The target is the hydrogenase maturation factor HypA.

Target sequence: MHELGITQGIAEAVLDAVADARVTCVHLEIGRLSGVVADSVRFCFDLVAEGTALEGARLEIAEPAGWGACRDCGNEFDVTGPIALCRCGGGDVAVLAGRELRIRSVEVE

Starting nanobody (VHH), numbered sequentially along the chain: QLQLVESGGGLVQAGGSMRLSCAASRNVANLNVGWHRQAPGKQRELVAKILRDIPIYADSVKGRFTISRDNTKNTVYLQMNSLKVEDTAVYYCAAADLSTGETYWGQGTQVTVSS

All structures and outcomes described here are model predictions, and none is an experimental measurement.

## Design 1

Pro55→Gly and Ile56→Lys alter the binder's CDR2. Pro55 rests on target Ser105 and shares a backbone hydrogen bond with Val106, while Ile56 packs against target Ala17, Val18 and Val108. Predicted affinity decreases sharply, and no reliable pose emerges. A looser backbone or a charge among nonpolar residues could be responsible.

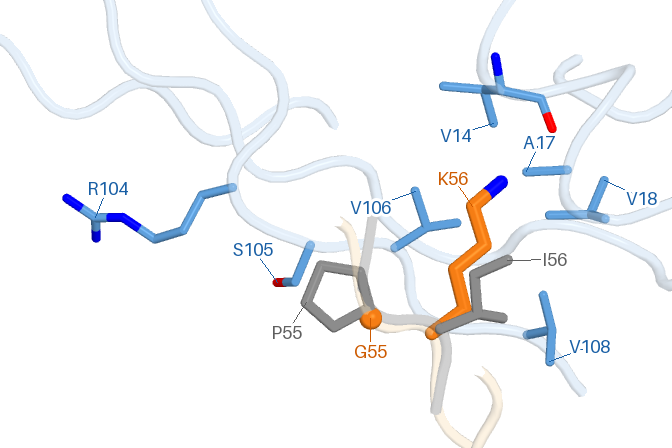
Ile56→Lys and Pro55→Gly overlaid on the earlier pose near target Val18 and Ser105, with old side chains gray, new ones orange and target residues blue. These views use one predicted model apiece and draw its polar contacts as dashes; the text goes by what most predictions agree on, which may be fewer bonds.

## Design 2

Pro55→Ser and Tyr57→Leu replace two residues touching target Ser105. Both pair with the target backbone at Val106, and Tyr57 also at Val108. The combination is computed to be unfavorable against the starting design. Its placement is uncertain, and either mutation might disturb this strand pairing.

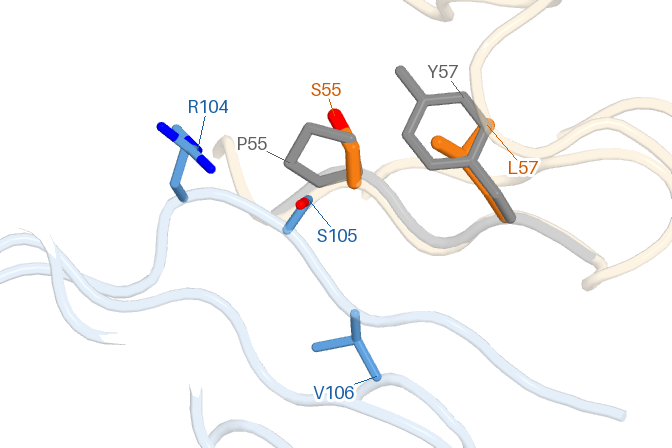
Tyr57→Leu and Pro55→Ser beside target Arg104, Ser105 and Val106.

## Design 3

Tyr57→Trp enlarges the aromatic residue lying against target Ser105. Predicted affinity decreases greatly. The binder has no dependable pose, perhaps because an indole fits poorly beside the paired backbones.

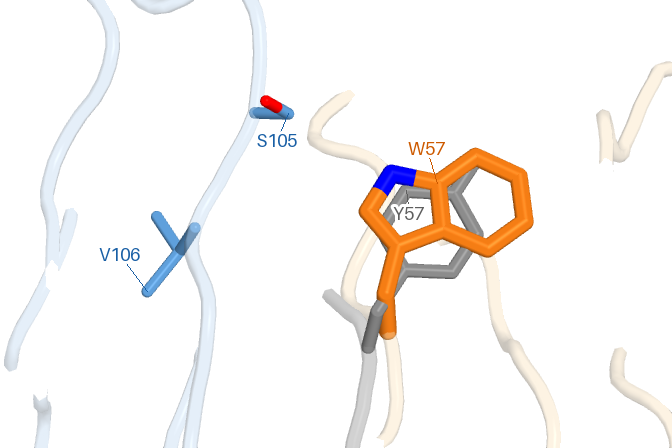
Tyr57→Trp beside target Ser105 and Val106.

## Design 4

Pro55→His changes the contact with target Ser105, and Ile56→Met those with target Ala17, Val18 and Val108. Together they are computed to be strongly unfavorable. The new contacts are unresolved, and loss of the proline ring cannot be separated here from loss of isoleucine's shape.

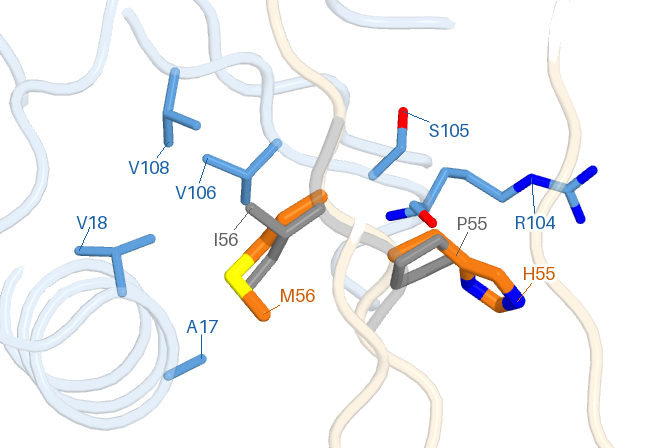
Ile56→Met and Pro55→His near target Ala17, Val18 and Ser105.

## Design 5

Pro55→Leu alone replaces the ring resting on target Ser105. Predicted affinity decreases. Leu55 keeps that contact and the backbone hydrogen bond to target Val106, so the contacts do not explain the loss. Proline may help by holding CDR2 in a shape ready for pairing.

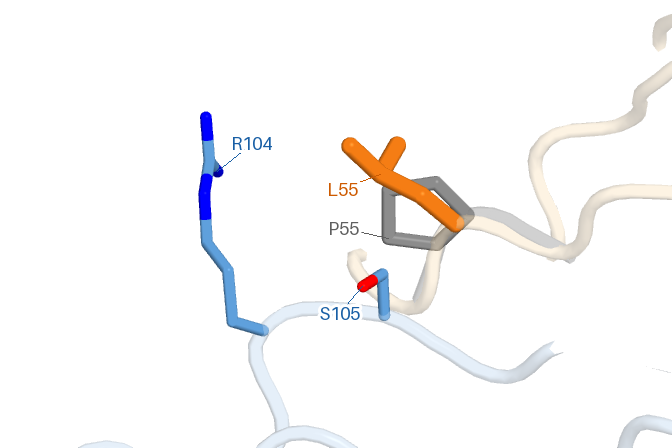
Pro55→Leu beside target Arg104 and Ser105.

## Design 6

Ile56→Tyr puts an aromatic ring where isoleucine meets target Ala17, Val18 and Val108. A large decrease in predicted affinity follows, without a trustworthy pose. The space between the target's helix and strand is probably ill suited to tyrosine's bulk.

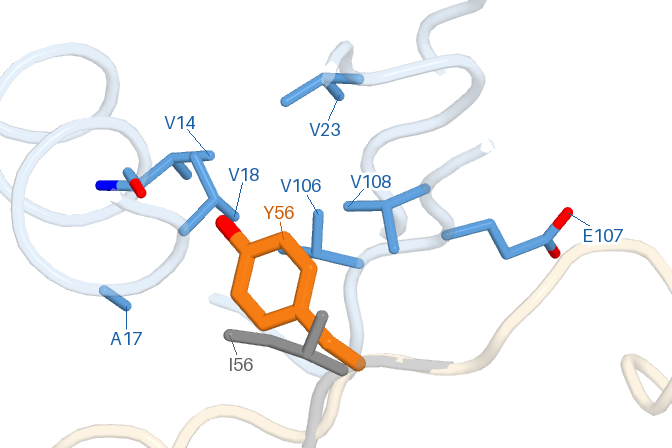
Ile56→Tyr overlaid on the earlier pose among target Val14, Val18, Val23 and Val108.

## Design 7

Ile54→Thr changes the CDR2 residue contacting Ala13 on the target's helix and Ile103 on its strand. The mutation is computed to be highly unfavorable. No clear binding mode remains, plausibly because the smaller, more polar threonine covers these hydrophobic residues poorly.

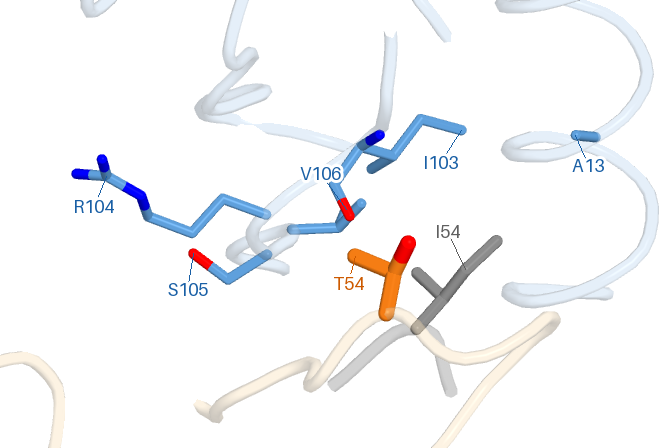
Ile54→Thr overlaid on the earlier pose near target Ala13 and Ile103.

## Design 8

Ile56→Met, now alone, substitutes an unbranched side chain at the contact with target Ala17, Val18 and Val108. Predicted affinity decreases steeply, and the pose is uncertain. This mutation could therefore account for design 4, and it suggests that hydrophobicity without a suitable shape is insufficient.

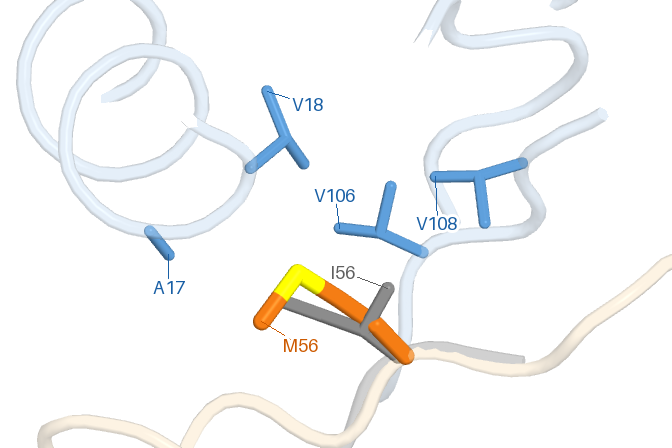
Ile56→Met among target Ala17, Val18, Val106 and Val108.

## Design 9

Ile56→Leu moves the branch point of the side chain facing target Ala17, Val18 and Val108, while Tyr57→Ile removes the ring beside target Ser105. The pair is computed to be very unfavorable. The binder cannot be placed reliably, and either change of shape may be the cause.

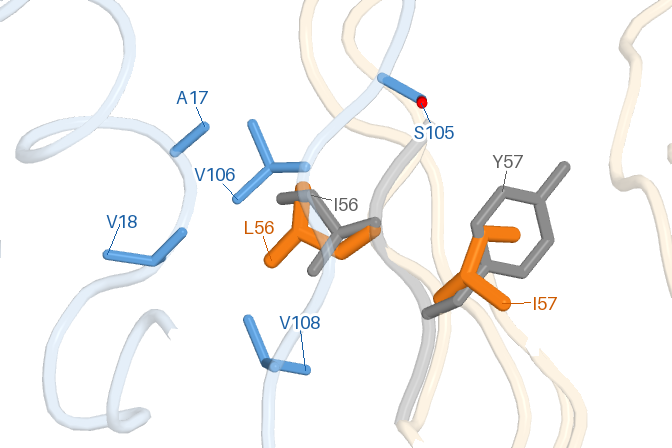
Ile56→Leu and Tyr57→Ile near target Val18, Ser105 and Val108.

## Design 10

Lys49→Glu reverses a CDR2 charge that only grazes target Ala17, and Ile56→Phe enlarges the residue against target Ala17, Val18 and Val108. Predicted affinity decreases markedly, leaving the starting design as the running best. No pose is well defined. Crowding at position 56 would agree with design 6, although the charge reversal may contribute.

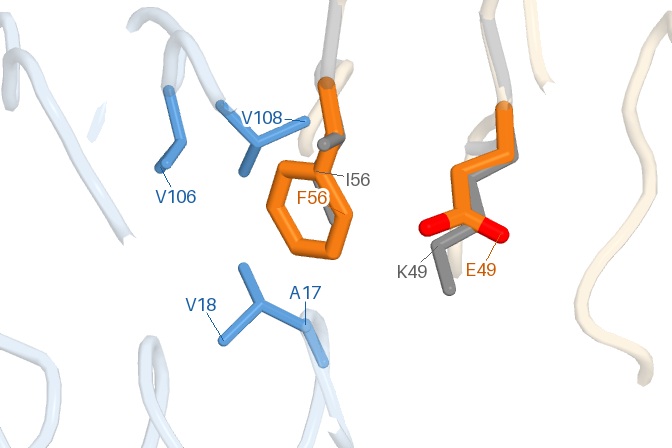
Ile56→Phe and Lys49→Glu overlaid on the earlier pose near target Ala17, Val18 and Val108.

## Design 11

Leu98→Arg changes a CDR3 residue with no consistent target contact. Predicted affinity increases, and the mutation is carried forward in the running best. Arg98 forms a salt bridge with Asp16 on the target's helix. Its length and positive charge probably add an interaction that leucine cannot offer.

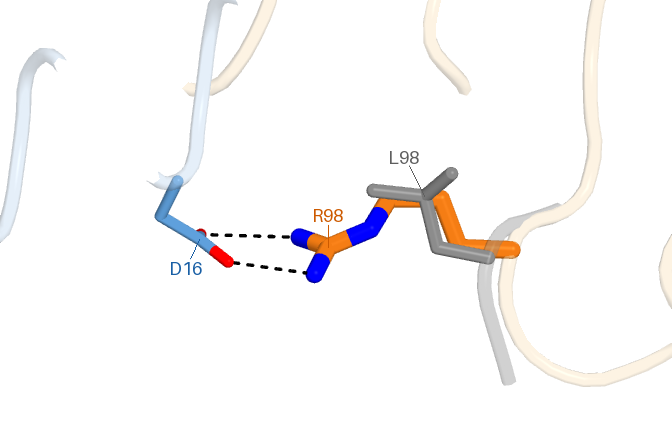
Leu98→Arg beside target Asp16.

## Design 12

Ala96→Arg adds another arginine to CDR3, at a position lacking any lasting target contact. Relative to design 11, it is computed to be strongly unfavorable. With no reliable pose, contacts offer no explanation, though the larger side chain might alter the loop's conformation.

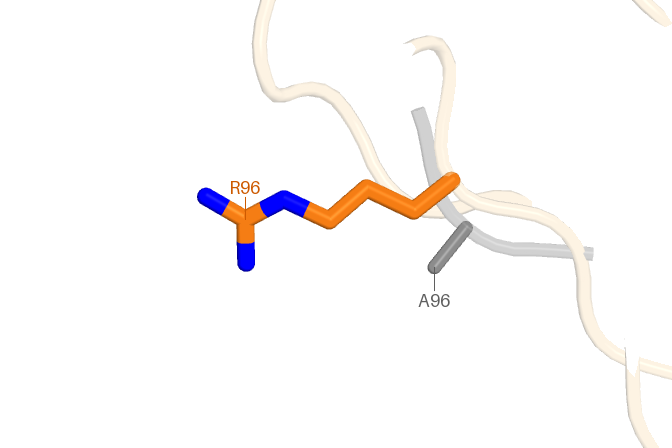
Ala96→Arg, with no target residue near enough to be drawn.

## Design 13

Asn32→Leu changes a CDR1 residue without a stable target contact, and Ile56→Val shortens the side chain on target Ala17, Val18 and Val108. Predicted affinity decreases substantially from design 11. The complex is poorly defined, and this comparison cannot assign the loss to either mutation.

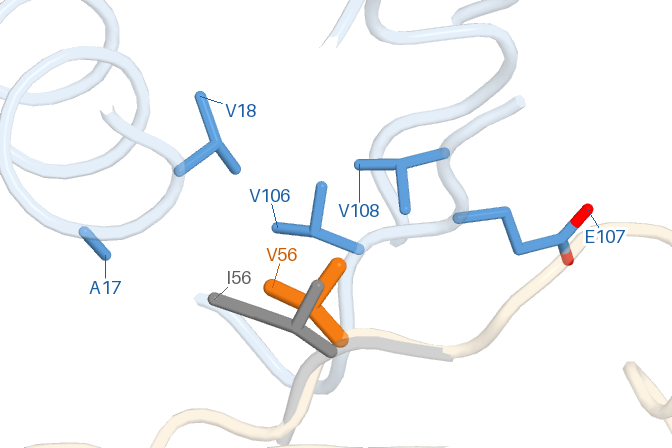
Ile56→Val overlaid on the earlier pose near target Ala17, Val18 and Val108.

## Design 14

Lys49→Trp replaces a residue brushing target Ala17 and Val18, and Arg98→Asn replaces the salt-bridge partner of target Asp16. The result is computed to be highly unfavorable. The binder adopts a different pose, in which Trp49 contacts target Arg71, Cys73 and Gly74 and hydrogen-bonds to the Arg71 backbone. Binder Asn98 touches target Glu76 and hydrogen-bonds to its backbone. These contacts apparently fail to compensate for the previous arrangement.

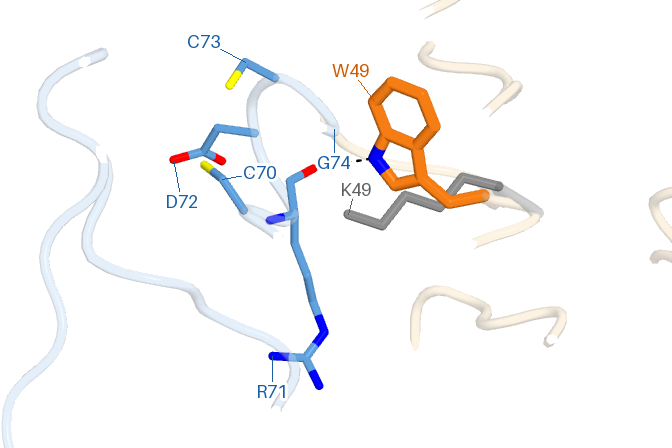
Lys49→Trp near target Arg71, Cys73 and Gly74, with the old binder overlaid on the new pose.

## Design 15

Ile56→Val trims the residue against target Ala17, Val18 and Val108, and Ala96→Arg changes one with no persistent target contact. Predicted affinity increases greatly, and both mutations join Arg98 in the running best.

Val56 keeps all three contacts, while Arg96 still has no regular target partner. Elsewhere, binder Asn32 gains a hydrogen bond to the backbone of target Ala17, and binder Lys49 now packs against target Val18 and hydrogen-bonds to its backbone. The smaller valine may let the helix settle closer.

Only Val56 distinguishes this design from design 12, so it helps when Arg96 is present, but whether Arg96 contributes is unknown. Design 13 may have suffered because Leu32 cannot make asparagine's side-chain hydrogen bonds.

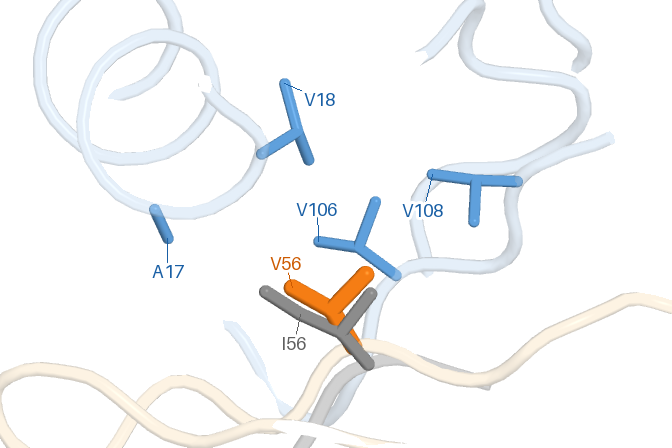
Ile56→Val among target Ala17, Val18, Val106 and Val108.

## Design 16

Lys49→Val replaces the hydrogen-bond donor to target Val18, and Pro55→Leu the ring now touching target Arg104 and Ser105. Against design 15, predicted affinity decreases sharply. Val49 only skims target Ala17, and Leu55 retains just its backbone bond to target Val106.

Binder Arg52 loses a salt bridge to target Asp16, and binder Tyr57 leaves target Ser105. Binder Lys62 gains a hydrogen bond to that serine and moves away from the like-charged target Arg58. Both mutations plausibly loosen the interface, though their shares are unknown.

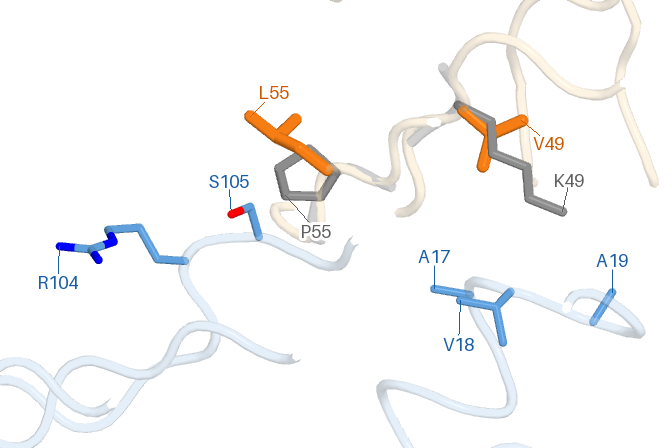
Pro55→Leu and Lys49→Val near target Ala17, Val18, Arg104 and Ser105.

## Design 17

Val56→Phe introduces a ring at the contact with target Ala17, Val18 and Val108. It is computed to be very unfavorable, and no credible pose results. As with tyrosine, excess bulk is the likely reason.

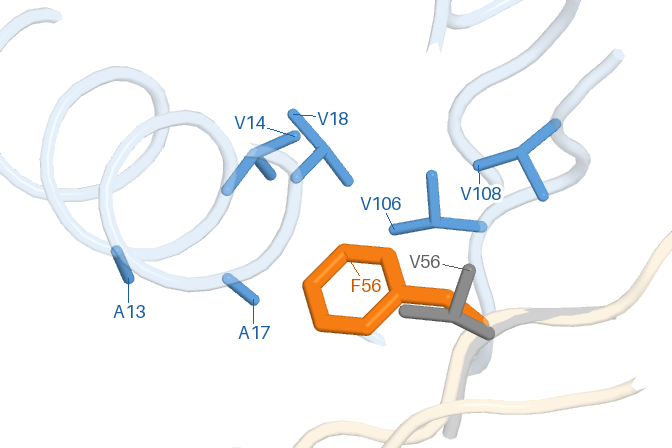
Val56→Phe among target Val14, Ala17, Val18 and Val108.

## What the predictions favor

The overall best is design 15, which carries Ile56→Val, Ala96→Arg and Leu98→Arg. Its interface is modelled with confidence, and its predicted affinity is far above that of the starting design.

Final sequence: QLQLVESGGGLVQAGGSMRLSCAASRNVANLNVGWHRQAPGKQRELVAKILRDIPVYADSVKGRFTISRDNTKNTVYLQMNSLKVEDTAVYYCAARDRSTGETYWGQGTQVTVSS

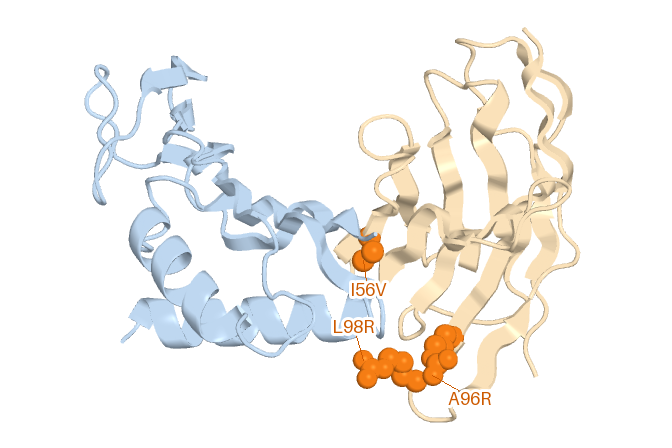
The final complex, with the target pale blue, the binder pale orange and side chains that differ from the start as orange spheres.

The predictions favor a binder that pairs with HypA's strand while covering the neighboring helix. Binder Pro55, Tyr57 and framework Asp59 supply the backbone hydrogen bonds to target Val106 and Val108. Asp59 also hydrogen-bonds to target Thr24, and binder Lys62 forms a salt bridge with target Glu107, although neither position is varied.

Binder Leu51, Ile54 and Val56 provide nonpolar packing against target Ala13, Ala17, Val18, Ile103 and Val108. Position 56 appears to need a compact, β-branched side chain, with valine preferred alongside Arg96. Around this core, the predictions favor hydrogen-bond donors at binder positions 32 and 49 for the helix backbone, and arginine at 98, which joins binder Arg52 at target Asp16.

They disfavor aromatic, flexible or charged residues at 56, threonine at 54, tryptophan at 57, and Arg96 with Ile56. Every design replacing Pro55, Tyr57, Lys49 or Asn32 also loses predicted affinity, although the last two change only in combination with other mutations.